The target is an H-NS histone family protein from Rhodobacterales, with this sequence: MDIDLKQYSRSELLELTKQIDETMENKLKQNMKNALAEMVEVAKKHDVPFADVIEFYERKNRKKPAQVGLTYTNPNDPSQTWTGKGRRPAWVLEMLREGMTYDDMLT

The starting binder is an antibody Fv, numbered sequentially along each chain: VH: QVQLVQSGAEVKKPGSSVKVSCKASGYTFDKFAISWVRQAPGQGLEWIGGIITKYDITNYNAKFQGRVTITVDKSTTTAYMELSSLRSEDTAVYFCARQLPSHGGRHMTVWGQGTTVTVSS VL: DIQMTQSPSSLSASVGDRVTITCKASQSIFDYLAWYQQKPGKAPKFLIYAASNLGSGVPDRFSGSGSGTDFTLTISSLQPEDFATYFCQQHYDDPLTFGQGTKLEIK

Computed backbone of the complex, before any changes:
Amino acid sequence: MDIDLKQYSRSELLELTKQIDETMENKLKQNMKNALAEMVEVAKKHDVPFADVIEFYERKNRKKPAQVGLTYTNPNDPSQTWTGKGRRPAWVLEMLREGMTYDDMLT
Amino acid sequence: QVQLVQSGAEVKKPGSSVKVSCKASGYTFDKFAISWVRQAPGQGLEWIGGIITKYDITNYNAKFQGRVTITVDKSTTTAYMELSSLRSEDTAVYFCARQLPSHGGRHMTVWGQGTTVTVSS
Amino acid sequence: DIQMTQSPSSLSASVGDRVTITCKASQSIFDYLAWYQQKPGKAPKFLIYAASNLGSGVPDRFSGSGSGTDFTLTISSLQPEDFATYFCQQHYDDPLTFGQGTKLEIK
């Protein structure tokens, strides 16, 4: 796609940027809805309730250990990070006690 | 520190609308969802709906469908709940709460102080 | 919708007593049950998620158990600050639903 931006004024470019941002957000929302609908149909194909598939995934994810080499960030203080190696920092244990999983804390 | 600070008390007439704000601070706003819960005088807790802040995806309790709109402003890390066509039975304290984003872990770890909405003729 | 039924609706107990509050779901919610404490004029306070996991800063005298449909909250040695109303909440599926509440009064 070729778009010649040089023919637009500065104010027109600012308006285009705003419209592009809004369109991207709307497309993301629609993609999420479409993915959900397809996942529901896949569960039906396999004769399992979709809610049970989600519980199965979340059960496994709650027990999933931290992975060495990834970066974990405290959602309550983004200056605190951890590499998954060694003793778990106090903030990691605190977040787990609030019900977060390691995947929830991935940067 | 992690905080949810809500707008002040409102007195409204039947048929009007109210919009309650919930300013979040001290945490990464788009890592959590926001739920709205109300409590009528002397009554229990009732979930109104929630919003996944990162994607602006809302889900509402069917009891409020058509009368409630939940939105967020990511630039100010503020959530809003607007309830229209108010009735006297909508008199309640309205809470916002930070909710974990996972489907099976949708408990509410941090609560706002509450906003009293009184609907009287 | 998943209905949550608490019992009893109120109880009186003395400091030092062991108190048990029950919560029953209308269908299996696995272990996705939370407990909250609410004092008059205040917002609810998070106590427990996933039936038995204590939140940060929650005293050890609080414990939770159960899975499927039947759940309990136990306070092993009641303290004066535990006078409050307690709510269970299923966090398994939308709409999120709460029990009717249990008012704990100190004799």

All structures and binding outcomes here are computer predictions, not measurements.

Heavy H103, in CDR-H3, rests against I54 on a target helix. What does the substitution heavy H103R do to affinity?

Result: It leaves predicted affinity about where it was, and the starting design remains the current lead. The arginine lies against target E58 instead of I54, apparently trading one contact for another of similar worth.

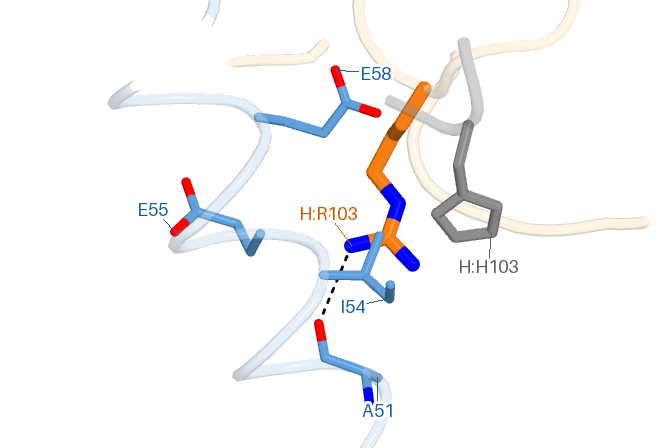
Heavy H103R near target A51, I54, E55 and E58, with the old side chain gray, the new one orange and target residues blue. Dashes in these pictures mark polar contacts in a single prediction; the text follows the consensus of the predictions, so the two can differ.

Light D31, in CDR-L1, forms salt bridges with target R59 and R62. Might the light D31N variant be expected to bind more poorly?

Result: Yes, poorer binding is expected, and the aspartate stays. The asparagine cannot be placed reliably, so its contacts are unknown. It is similar in size but neutral, which points to the lost charge as the cause.

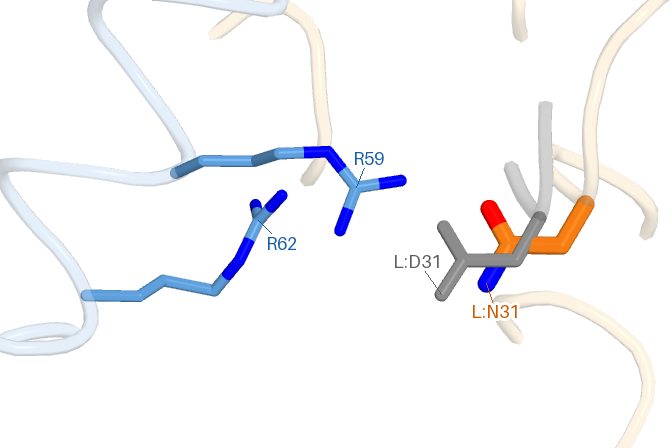
Light D31N with target R59 and R62.

Light Y49, a framework residue, lies against target E98 and G99 and hydrogen-bonds to the backbone of target L96. Is light Y49F going to bind worse?

Result: No, it is predicted to bind better, and it becomes the current lead. Phenylalanine gives up the hydrogen bond but keeps the ring contacts, while heavy Y55, D56 and I57 gain contacts in the patch formed by target K29 and M32. The hydroxyl seems dispensable, though the gain may partly reflect that distant adjustment.

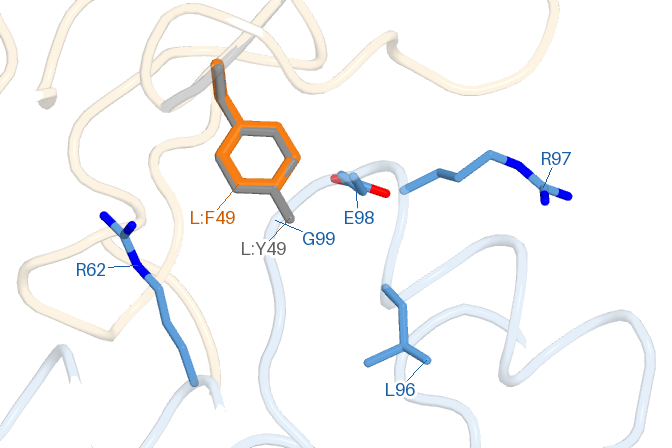
Light Y49F with target R62 and L96 through G99.

In the current lead, heavy D56 in CDR-H2 makes a backbone hydrogen bond to target K29, and light S56 in CDR-L2 only grazes target E94 and R97. Is heavy D56G/light S56N worse at binding?

Result: No, it is computed to be better, and both substitutions are carried forward. Glycine keeps the backbone bond, while asparagine reaches target E94 and bonds to its backbone. Light Y32 also gains a hydrogen bond to target E55, and light F49 meets target R97. The longer polar side chain plausibly helps, but this step cannot divide the credit between the substitutions.

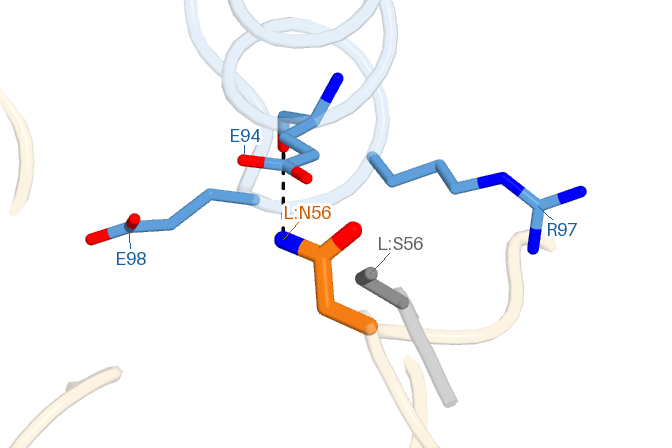
Light S56N with target E94, R97 and E98.

In CDR-L1, light F30 brushes target E55, while light Y32 hydrogen-bonds to that glutamate and leans on both it and target R62. Would light F30L/Y32F be a step backward?

Result: Yes, predicted binding worsens greatly, and the pair is dropped. Both new side chains touch target E55, but the hydrogen bond and the R62 contact vanish, as do contacts with target K29 and R97 elsewhere. The missing hydroxyl is a reasonable suspect, although neither substitution is tested alone.

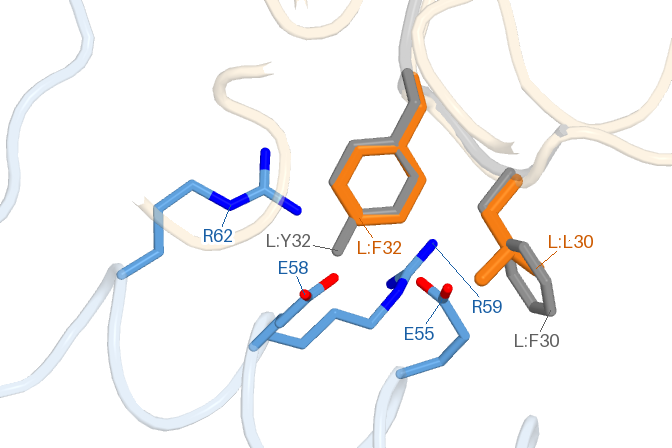
Light F30L/Y32F with target E55, E58, R59 and R62.

Heavy F32, in CDR-H1, sits against the target loop residues P75 and M100. If heavy F32L were made, would you call the result a stronger or weaker binder?

Result: Weaker, by prediction, so the phenylalanine stays. Leucine holds on to target M100 but loses P75, suggesting that it takes the broad aromatic ring to span these two nonpolar side chains.

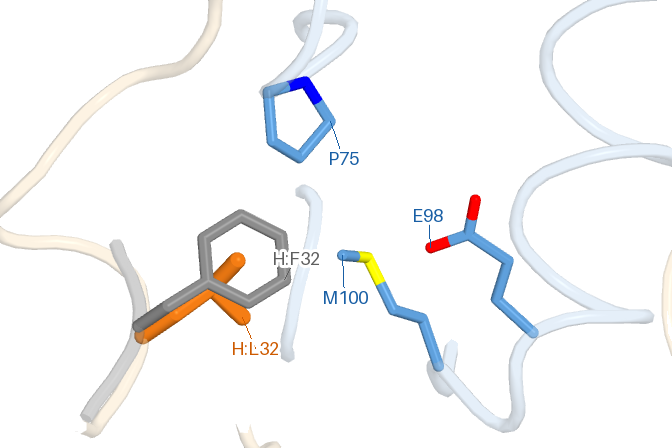
Heavy F32L with target P75, E98 and M100.

Next door, heavy K31 hydrogen-bonds to the backbone of target D104 and L106. What does heavy K31V do to affinity?

Result: Computed affinity hardly moves, and the current lead is unchanged. Valine loses those bonds and settles against target P75, while light Y32 slips off target R62. A new nonpolar contact may offset hydrogen bonds that have to compete with water.

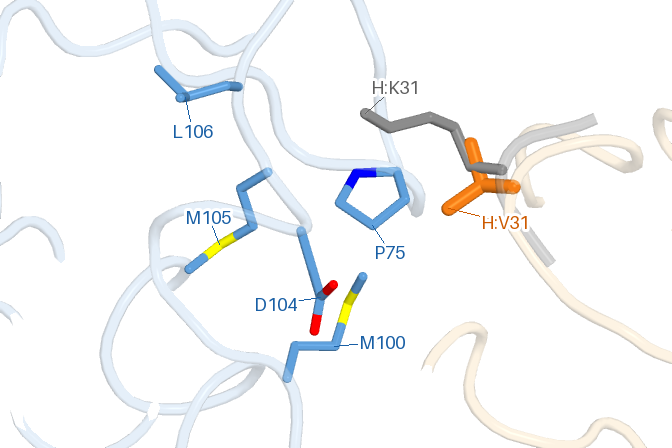
Heavy K31V with target P75, M100, D104 and L106.

Heavy Y55, in CDR-H2, covers L28 and M32 on a target helix, while light L54, in CDR-L2, scarcely reaches target R97. Might heavy Y55L/light L54G be expected to bind more poorly?

Result: Yes, poorer binding is expected, and neither substitution is kept. Heavy L55 touches only target L28, heavy I57 also loses target M32, and heavy G56 loses its bond to target K29. Light G54 remains at the margin. Thinner coverage of the helix could explain the decline, but so could a loop loosened by glycine.

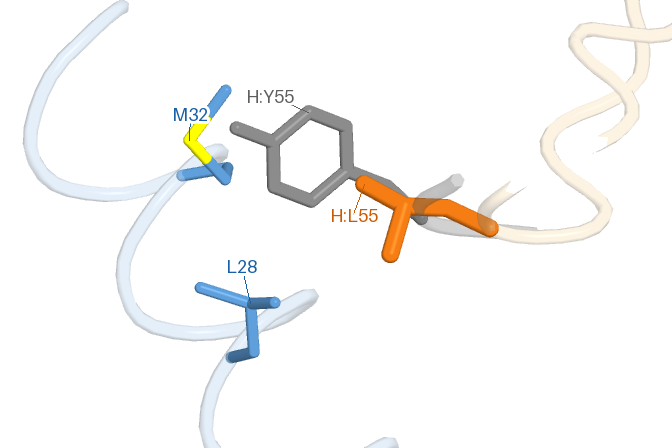
Heavy Y55L with target L28 and M32.

Light D31 still pairs with target R59 and R62 in the current lead. Is light D31N going to bind worse in this newer background?

Result: Yes, the prediction is worse, and the aspartate is retained. Asparagine makes no lasting contact with the target, and light Y32 and F49 lose their respective contacts with target R62 and R97. A neutral amide again seems unable to stand in for the carboxylate.

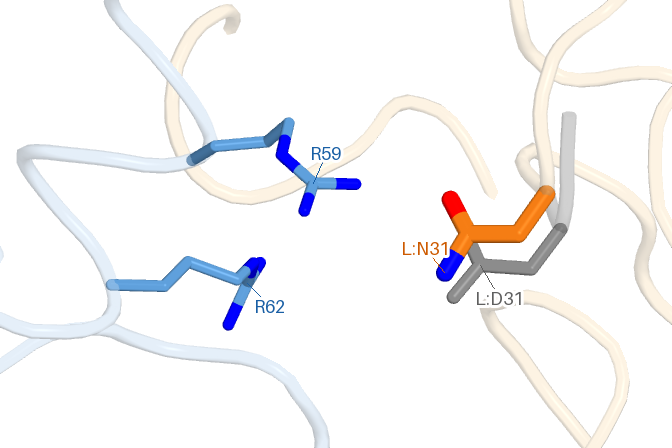
Light D31N beside target R59 and R62.

Light N56 touches target E94 and hydrogen-bonds to its backbone. Is light N56F worse at binding than the current lead?

Result: No, the two are predicted to be comparable, and asparagine stays. Phenylalanine lies against target E94 without the hydrogen bond. Either that bond is worth little or the larger ring makes up for it.

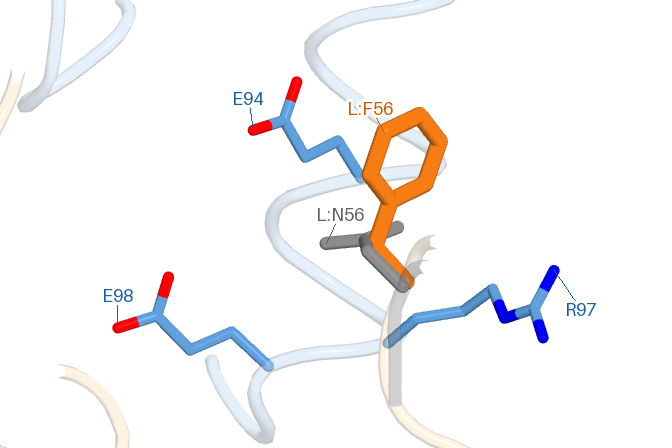
Light N56F with target E94, R97 and E98.

Light D31 bridges target R59 and R62, and light F49 lies along target R97, E98 and G99. Would light D31N/F49Y be a step backward for this binder?

Result: Yes, modelled binding worsens sharply, and the variant is set aside. Neither new side chain can be positioned with confidence, so contacts offer no explanation. The result does agree with the single substitutions, which favor aspartate at light 31 and phenylalanine at light 49.

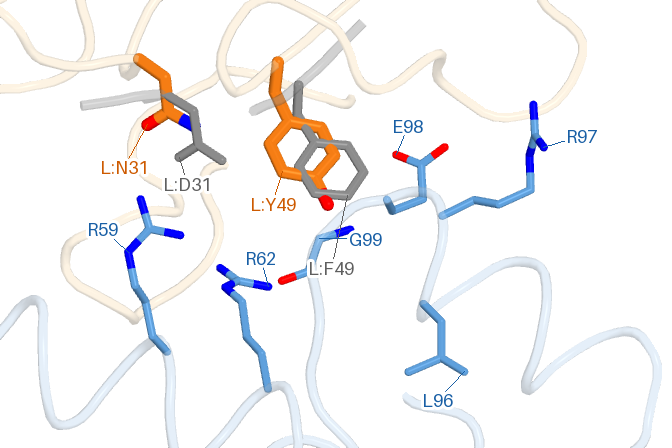
Light D31N/F49Y with target R59, R62 and L96 through G99.

Heavy I57, in CDR-H2, nestles against target K29 and M32. With heavy I57T, would you expect a stronger or weaker binder?

Result: A weaker one is predicted, so isoleucine remains. Threonine keeps target K29 but loses M32. Elsewhere, heavy K31 gains target P75 and light Y32 loses target R62. The smaller, more polar side chain is probably a poorer partner for methionine.

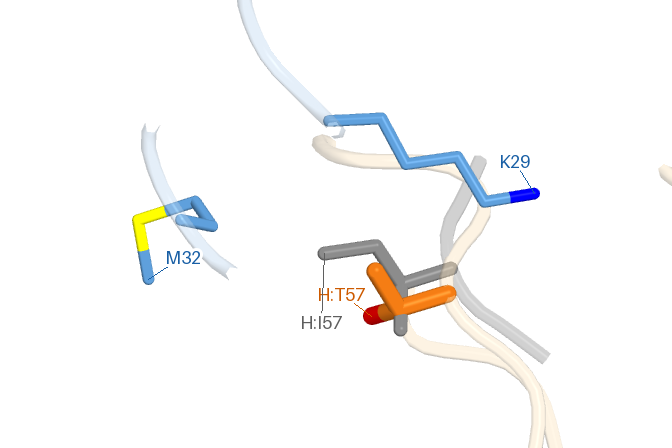
Heavy I57T with target K29 and M32.

Glycine at light 31 would remove the side chain that forms salt bridges with target R59 and R62. What does light D31G do to affinity?

Result: It greatly reduces predicted affinity and is not kept. Glycine has no stable hold on the target, and light Y32 loses both its bond to target E55 and its contact with target R62. A new backbone bond from heavy G104 to that arginine evidently cannot compensate. Added loop flexibility may compound the loss of charge.

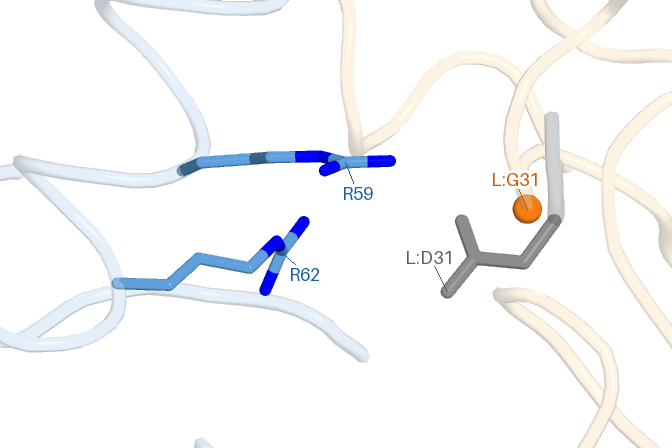
Light D31G with target R59 and R62.

Heavy S102, in CDR-H3, makes only glancing contact with target E58. Might heavy S102R be expected to bind more poorly?

Result: No, it is expected to bind better, and it becomes the current lead. Arginine lies against target E58 and D104, forms salt bridges with both and hydrogen-bonds to the backbone of target G99. Heavy Y27 gains target N76, while light Y32 loses target R62. The likely advantage is a positive side chain long enough to link two acidic parts of the target.

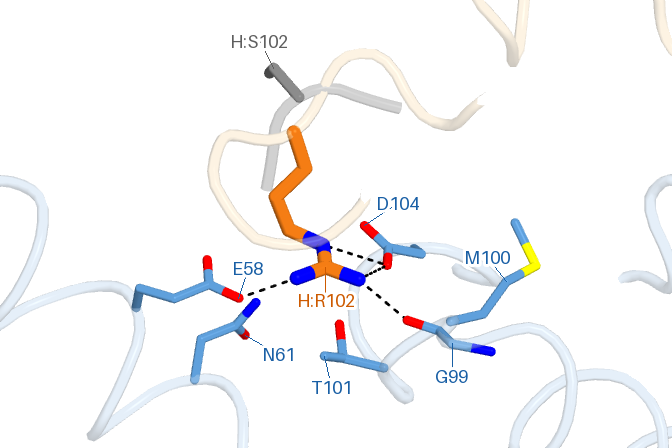
Heavy S102R with target E58, N61, G99 and D104.

Nearby, heavy L100 rests on the target loop at G99 and M100. Is heavy L100T going to bind worse?

Result: Yes, it is computed to bind worse, and leucine stays. Threonine only skims target E98. Heavy P101 picks up target M100 and D104, but heavy R102 loses its bond to target G99, and heavy H103 leaves target I54 and E58. Leucine's nonpolar bulk may therefore help seat the rest of CDR-H3.

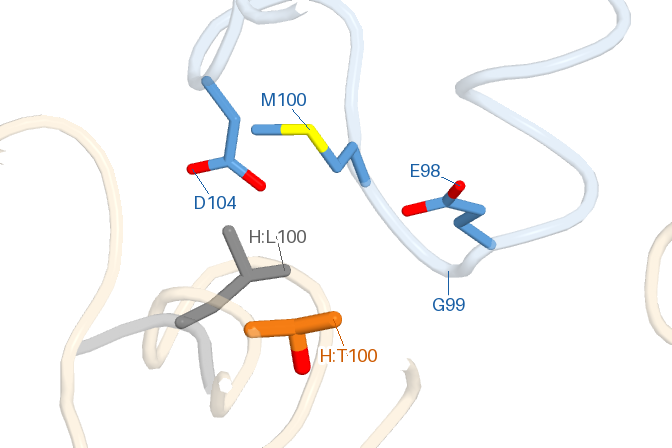
Heavy L100T with target E98, G99, M100 and D104.

Tryptophan at light 31 would put a large ring where aspartate pairs with target R59 and R62. Is light D31W worse at binding than the current lead?

Result: Yes, far worse in the prediction, and it is discarded. The ring touches target E55 and R59, but the salt bridges are gone, and heavy R102 now sits close to the similarly charged target R62. Contacts with target E58, N76 and R97 are lost elsewhere. Bulk appears to be no replacement for negative charge here.

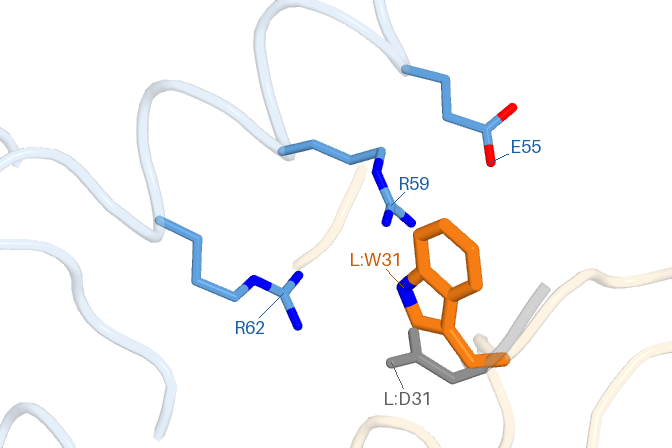
Light D31W with target E55, R59 and R62.

Heavy T28, in CDR-H1, hydrogen-bonds to the backbone of target P75 through both its own backbone and its side chain. Would heavy T28I be a step backward?

Result: No, in predicted binding it is more like standing still, and threonine stays. Isoleucine preserves the bond between backbones and replaces the hydroxyl's bond with nonpolar contacts to target P75 and P78, seemingly an even exchange. Heavy H103 also loses touch with target E58.

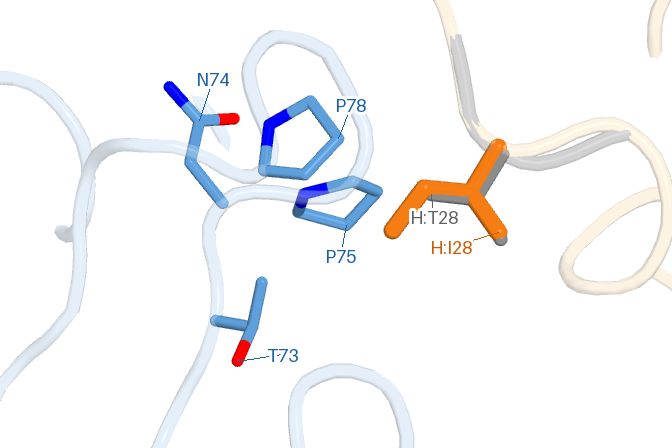
Heavy T28I with target T73, N74, P75 and P78.

The best design overall carries heavy D56G/S102R and light Y49F/S56N. It is predicted to bind far better than the start, with moderate confidence in the modelled interface. Its sequence is: VH: QVQLVQSGAEVKKPGSSVKVSCKASGYTFDKFAISWVRQAPGQGLEWIGGIITKYGITNYNAKFQGRVTITVDKSTTTAYMELSSLRSEDTAVYFCARQLPRHGGRHMTVWGQGTTVTVSS VL: DIQMTQSPSSLSASVGDRVTITCKASQSIFDYLAWYQQKPGKAPKFLIFAASNLGNGVPDRFSGSGSGTDFTLTISSLQPEDFATYFCQQHYDDPLTFGQGTKLEIK

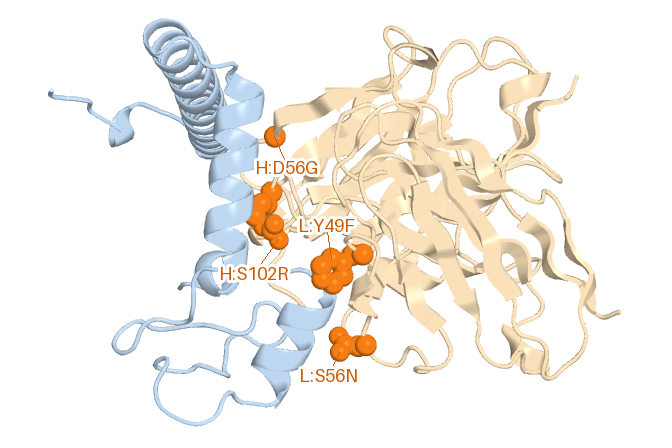
The whole final complex, with the target pale blue, the binder pale orange and the side chains that differ from the start as orange spheres.

So what does this target want from a binder? The predictions favor matched charges: aspartate at light 31 facing target R59 and R62, and arginine at heavy 102 between target E58 and D104. They also favor substantial nonpolar side chains, with heavy F32 across target P75 and M100, heavy L100 on target G99 and M100, heavy I57 on target M32, and phenylalanine rather than tyrosine at light 49. Tyrosines at light 32 and heavy 55 look worth keeping, though that evidence comes from paired substitutions, as does the support for heavy G56 and light N56.

Heavy 28, 31 and 103 and light 56 each tolerate a quite different side chain with little predicted change. What the predictions argue against is a neutral residue at light 31, whether small or large, and smaller or more polar side chains against the target's nonpolar patches.